The target is a DUF2505 domain-containing protein from the bacterial family Nocardioidaceae, and the sequence used here may cover just one domain of it. Its binding site is a largely hydrophobic surface, with a helix along one side, loops and short stretches of strand around the rest, and polar residues at the rim.

Target sequence: MVMSKKLSVDLAYDAPIAAVSRMLADATFREQVCDAQHALSKSVAITGSTVSIRYEQAVSGVPGFAKKFVGETIEVHQDEIWSSDFASGDLKLTLPGKPGSLSGTARLAENGTGTVETVTLTATVNVPLVSGKLEDLILSIFKKALEKEHEVGTRWLAG

The starting design is a 64-residue minibinder: QKLYIELIKITIKLIKIAEKKLKKADDDDDDDDDDDDDDNFQDIRALLFIALQIASEANKEKNQ

Predicted complex (target, then binder):
């Protein structure tokens, strides 16, 4: 039996749903989000309503006892499949060769004159004894990443 | 067996360090800029990545 952990995050934008959808479909916006994550390199490809993001991050703050396990960078793969209007999507984030994955959905809804994006996430780690704790960490880190995306999005939509 | 257990012990140690850093980041929920918080989360990300790497090695030991 595989155990997983779930998290739901609401991101509110002071902009019409069509503007938020256009932002999410914009490769430059996605690149700015990668930059907000301090990516060392990034690659964004949007084909129709499919988004493919690959980026690398630095490894820092490694305690001495763990240094022998350290690679040079953290590689992240993020794949998304959206409805044609970019208002509903499935997303998957993976670390190649690692036993953890993050999957979820994103859904836009009108809220008065604004928009709420609801992101529902499921983290799964297939390592007994430590899966729950690692899943918690994955969700915590990605929640912070969504907060950074919201900061970028707010600036984007303001102009 | 013993190598599997040792790898799990190292993984748990890294998790505890990461949890401690997360708790420290949550203690100060002030409105200051995110500079310290951002550096701290980069470290937590690295700890998570390494813990996942070591856990992968443990899985390989279990399957042998």
């Amino acid at each position: 039996m595989v155990m997983s952990k779930k998290l739901s995050v609401d991101l509110a934008y002071d902009a019409p749903i069509a503007a938020v959808s256009r932002m999410l479909a914009d490769a430059t916006f996605r690149e700015q989000v990668c930059d907000a994550q301090h990516a060392l390199s990034k690659s964004v490809a949007i084909t129709g309503s499919t988004v493919s993001i690959r980026y690398e991050q630095a490894v820092s703050g490694v305690p001495g006892f763990a240094k022998k396990f350290v690679g040079e960078t953290i590689e992240v793969h993020q794949d998304e499949i959206w409805s044609s209007d970019f208002a509903s999507g499935d997303l998957k984030l993976t670390l190649p060769g690692k036993p953890g994955s993050l999957s979820g959905t994103a859904r836009l809804a009108e809220n008065g004159t604004g928009t709420v994006e609801t992101v529902t996430l499921t983290a799964t780690v297939n390592v007994p004894l430590v899966s729950g704790k690692l899943e918690d960490l994955i969700l915590s880190i990605f929640k912070k990443a969504l907060e950074k995306e919201h900061e970028v999005g707010t600036r984007w939509l303001a102009g | 067996q013993k190598l599997y257990i040792e790898l799990i012990k190292i993984t748990i140690k890294l998790i505890k360090i990461a949890e401690k850093k997360l708790k420290k980041a949550d203690d100060d929920d002030d409105d200051d800029d995110d500079d310290d918080d951002d550096d701290n989360f980069q470290d937590i990300r690295a700890l998570l990545f390494i813990a996942l790497q070591i856990a992968s090695e443990a899985n390989k030991e279990k399957n042998q």

All the structures described here, and the effect of every substitution, come from computation rather than measurement.

The binder presents two helices. The first lies against target F65 and F69 and reaches across to V130, K133 and L137. The second runs from target H38, past L137, I138 and I141, to the loop carrying K98 and P99. Each variant is built on the current lead, the best design up to that point, and compared with it. Substitutions always refer to the binder.

The interaction made by the Q42R variant is predicted to keep the strength of the starting design. Binder Q42, early in the second helix, rests against target H38 and hydrogen-bonds to it. Arginine gives up both interactions and only grazes target S60. That suggests this polar contact at the rim contributes little, and the starting design remains the lead.

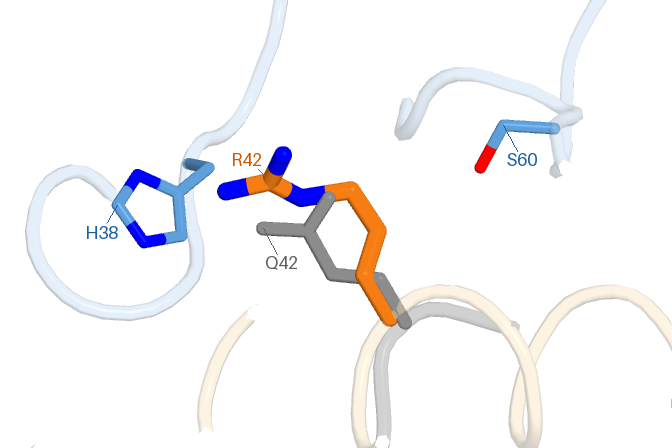
Q42R near target H38 and S60, with the old side chain in gray, the new one in orange and target residues in blue. The close-ups each come from a single predicted structure, whose polar contacts are dashed; some don't hold up in repeat predictions, and the text doesn't count them.

The computed verdict on A46N is improved binding. One turn further along the helix, the binder's alanine touches only target V59. Asparagine keeps that contact, extends to target S60 and hydrogen-bonds to its backbone. A short amide is well suited to pairing with the exposed backbone of a loop, which probably explains the gain. Binder F49, I50 and Q53 also pick up contacts, although the first helix loses a few. A46N is carried forward into the new lead.

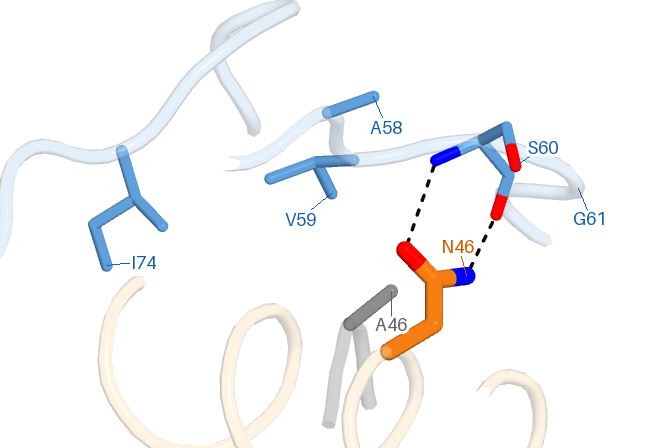
A46N beside target A58, V59, S60, G61 and I74.

With A51L, the design is likely a far poorer binder than the current lead. Binder A51 only brushes target L134, while leucine sits firmly against it, which looks like a good hydrophobic match. Elsewhere, however, binder L14, I15 and I50 lose their contacts with target P63, L137 and V59, respectively. A reasonable inference is that there is little room here, so the larger side chain shifts both helices.

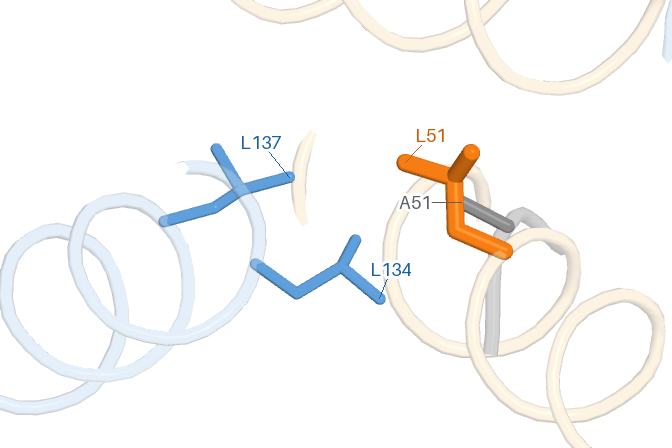
A51L next to target L134 and L137.

Introduced into the binder, L48K gives a predicted affinity that is severely compromised. Binder L48 nestles among L137, I138 and I141 on the target helix. With lysine, the complex cannot be placed reliably, so there are no new contacts to interpret. The likely cause is the cost of taking a charged group out of water and putting it against purely hydrocarbon side chains.

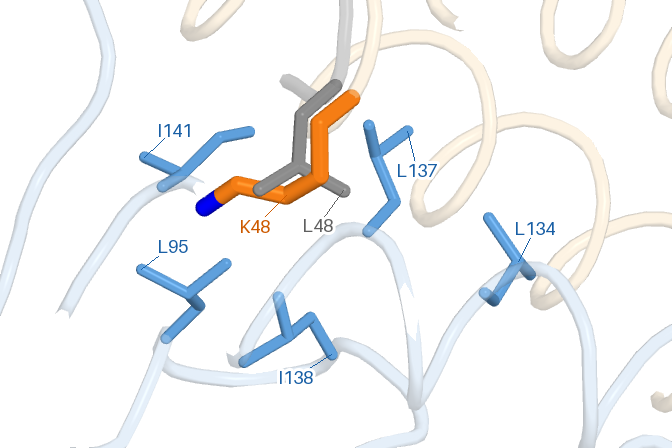
L48K with target L95, L134, L137, I138 and I141.

The binder bearing L48I is expected to engage the target less tightly than the current lead does. Isoleucine still meets target L137 and I141 but misses I138, and binder Q53 loses its hydrogen bond to the backbone of target G71. The two side chains are equal in size and both nonpolar, but isoleucine branches closer to the backbone. Shape therefore seems to matter here as well as hydrophobicity, and leucine stays.

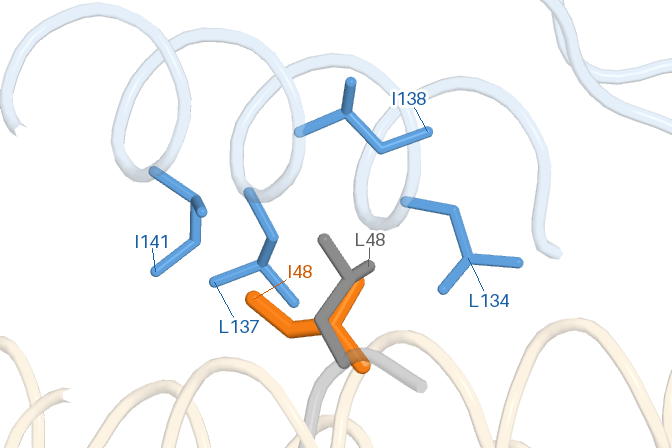
L48I against target L134, L137, I138 and I141.

For S56R, predicted affinity for the target worsens. Binder S56, toward the far end of the second helix, hydrogen-bonds to the backbone of target G97. Arginine also makes that bond and adds contact with G97 and P99. At the other end of the helix, though, binder R45 loses its bond to the backbone of target Q37. A long, positive side chain may be awkward to accommodate beside the loop bearing target K98, and serine is retained.

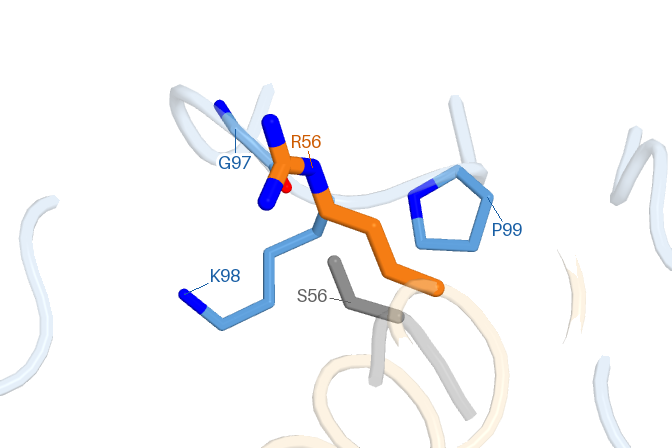
S56R at the target loop formed by G97, K98 and P99.

The modelled interaction of the I10L+L22Q+I50A variant is about as strong as that of the current lead. In the first helix, L10 keeps target F65 and adds F69, while Q22 replaces a nonpolar contact with target S140 by a hydrogen bond. In the second, A50 retains target V62 but loses V59 and V70. Each change may be minor, or gains and losses may cancel. The lead is unchanged.

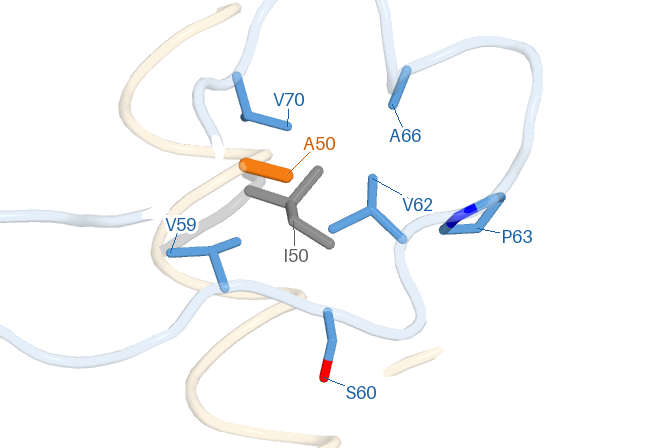
I50A among target V59, S60, V62, P63, A66 and V70.

The prediction for L14A+A18I+N46T is reduced binding. Shortening binder L14 keeps target F65 but forfeits P63, and I18 meets target L137 just as alanine does. T46 touches target V59 but loses S60, including the backbone hydrogen bond. That loss fits the earlier benefit of asparagine, although the blame cannot be assigned among three simultaneous substitutions. None is kept.

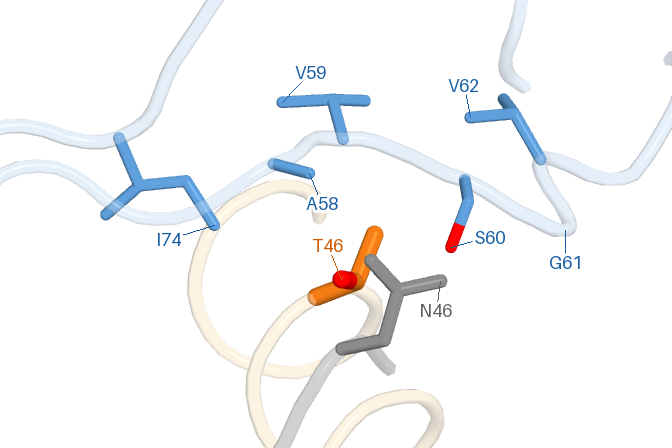
N46T beside target A58, V59, S60, G61, V62 and I74.

I50A+Q53Y+I54V makes what is likely a better binder than the current lead, according to the prediction. Binder Q53 lies against target V70 and K98 and hydrogen-bonds to the backbone of G71. Tyrosine keeps V70 and K98, spreads over G71 and I74, and bonds to the backbone of T73 instead. Its neighbors both shrink: A50 holds target V62 and V70 but loses V59, and V54 has only glancing contact with F69 and V70.

Tyrosine offers a broad ring for nonpolar surface and a hydroxyl for a polar partner, and the smaller neighbors may help it settle. This is plausible, but none of the three is tested alone, so the credit belongs to the set. All three join A46N in the new lead.

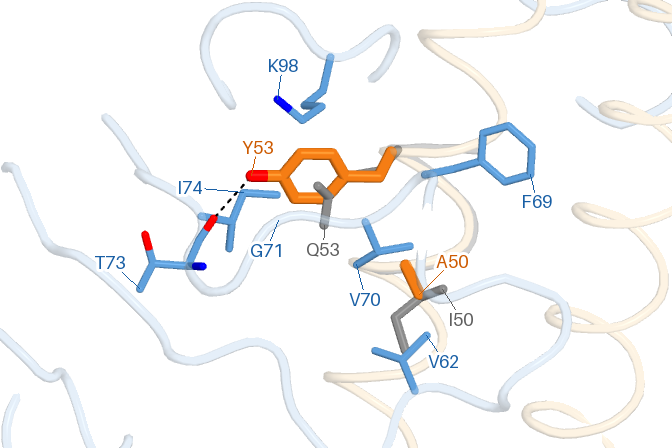
Q53Y and I50A with target V62, F69, V70, G71, T73, I74 and K98.

Placed in this lead, L48F lowers the expected affinity. Phenylalanine keeps target L137, I138 and I141 and reaches L134 too, but binder I44 loses target I141 and the first helix loses contact with target L129 and A66. The rigid ring may disturb the seating of the helices. Together with lysine and isoleucine, it points to a spot that needs a nonpolar side chain of leucine's particular size and shape.

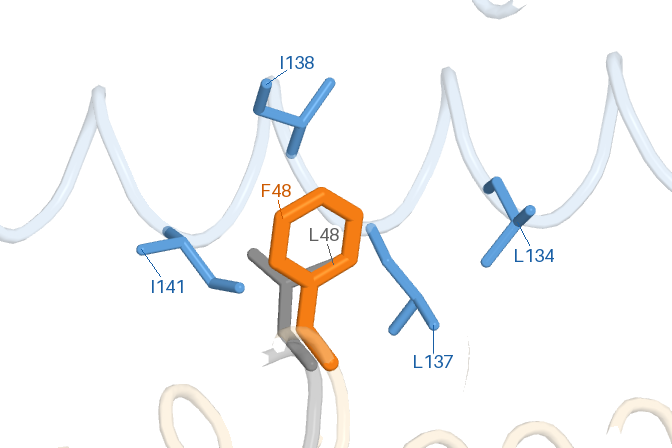
L48F against target L134, L137, I138 and I141.

The binder bearing Q42R, now on the updated lead, is predicted to engage the target about as tightly as that lead does. This time arginine stays against target H38, though again without glutamine's hydrogen bond. The same outcome in two backgrounds strengthens the inference that the bond is dispensable. Glutamine remains.

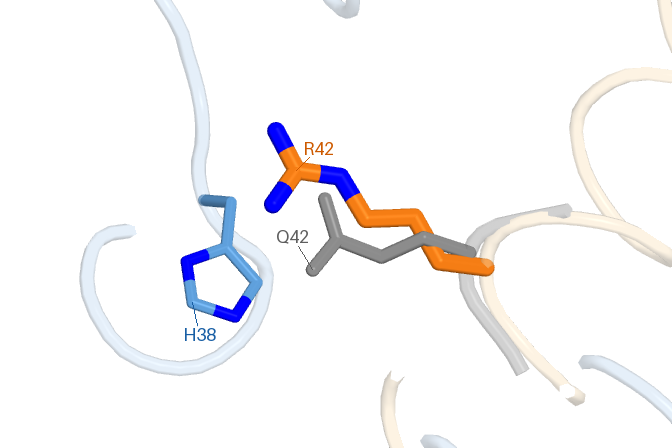
Q42R beside target H38.

With S56A, computed affinity for the target is maintained. Alanine preserves serine's contact with target K98 but has no hydroxyl to bond to the backbone of G97. Since arginine keeps that bond and fares worse, a compact side chain appears to matter more here than the bond does. The lead keeps its serine.

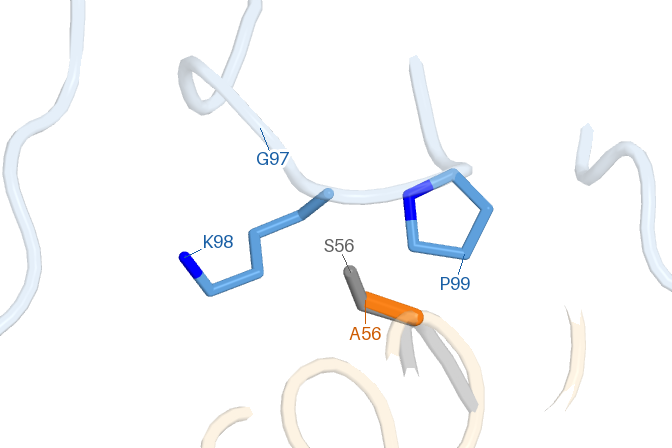
S56A near target G97, K98 and P99.

The interaction made by the L22V+I44L+R45Q variant is predicted to be much weaker than that of the current lead. V22 still touches target S140, and L44 keeps target I141 while adding K144. The larger change is at binder R45, which lies along target I141 and hydrogen-bonds to both Q57 and the backbone of Q37. The shorter glutamine keeps only Q57. Losing arginine's reach across the site is the most likely explanation, although this variant does not isolate it. The set is discarded.

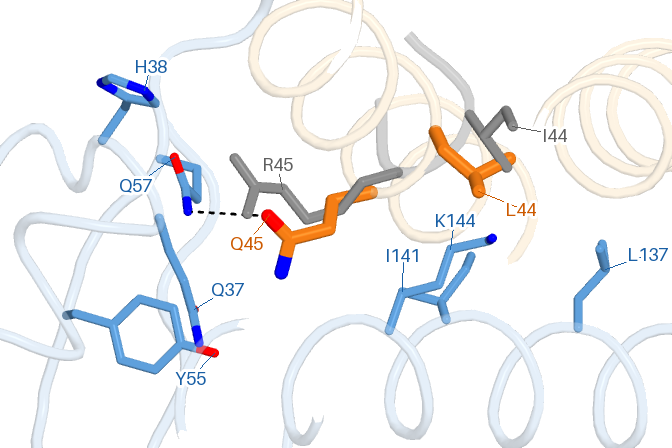
R45Q and I44L with target Q37, H38, Y55, Q57, L137, I141 and K144.

The modelled verdict on I10A is essentially unchanged binding. Binder I10 covers target F65, A66 and F69, whereas alanine reaches only F65. Binder V54 now makes contact with F69, which may compensate. A residue with several neighbors on the target is evidently not always a major contributor. The lead stays as it is.

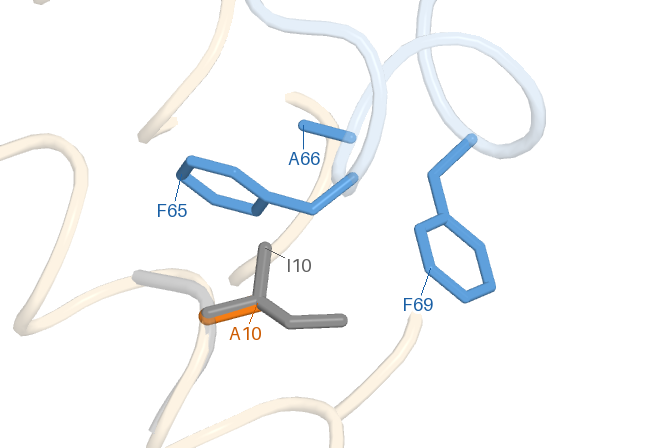
I10A facing target F65, A66 and F69.

K13R+F41L+S56A in the binder is likely on par with the current lead. R13 rests on target F65 as lysine does, presumably through its hydrocarbon stem. L41 keeps target K144 but loses I141, and A56 again gives up the bond to target G97. With S56A already neutral in the predictions, the other two appear tolerated as a pair. Nothing is carried forward.

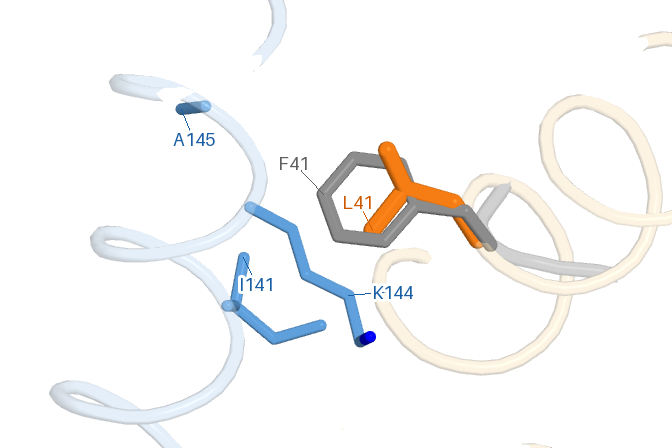
F41L beside target I141, K144 and A145.

Introduced at the end of the first helix, A25Y reduces the predicted affinity. Binder A25 has no consistent partner, and tyrosine reaches target K144. Meanwhile binder L22 loses target S140, I10 loses A66, and Q42 loses its bond to H38, while some other contacts appear. These scattered changes do not clearly explain the decline, though the bulky ring may nudge the binder out of position. Alanine stays.

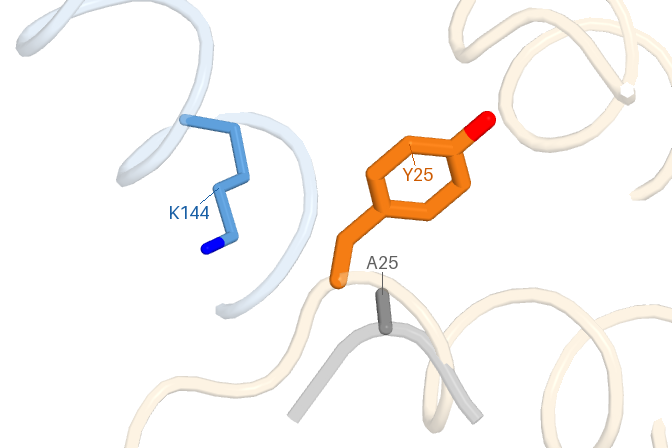
A25Y next to target K144.

The best design overall is A46N+I50A+Q53Y+I54V. It is predicted to bind far better than the starting design, and its interface is modelled with confidence.

Final sequence: QKLYIELIKITIKLIKIAEKKLKKADDDDDDDDDDDDDDNFQDIRNLLFAALYVASEANKEKNQ

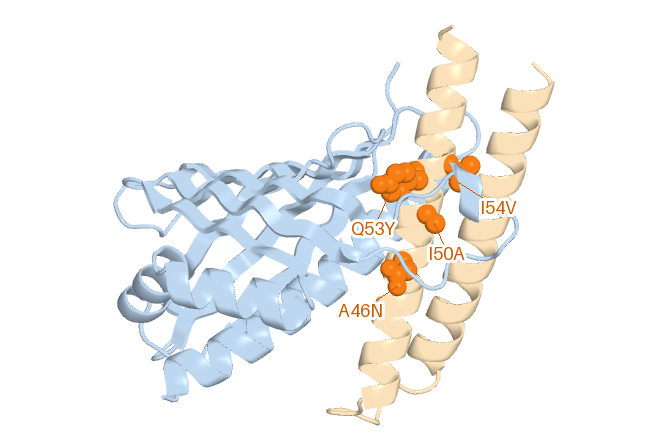
The whole final complex, with the target in pale blue, the binder in pale orange and the side chains that differ from the start as orange spheres.

For this target, the predictions favor a second helix with a closely fitted hydrophobic center and polar groups that reach the target's backbone. Leucine at binder position 48 suits target L137, I138 and I141, with a small alanine at 51 near L134. Asparagine at 46 pairs with target S60, and tyrosine at 53, accompanied by smaller residues at 50 and 54, spans target V70, I74 and K98 while bonding to T73. Arginine at 45 is probably worth preserving for its links to target Q37, Q57 and I141. The first helix supplies nonpolar cover for target F65 and V130, plus a salt bridge from binder E19 to target K133, though that bridge is untested.

Binder positions 10 and 42 tolerate the substitutions tried, and 56 accepts either serine or alanine. The predictions argue against charge or a different shape at 48, and against added bulk at 25, 51 or 56, even when the larger side chain makes new contacts of its own.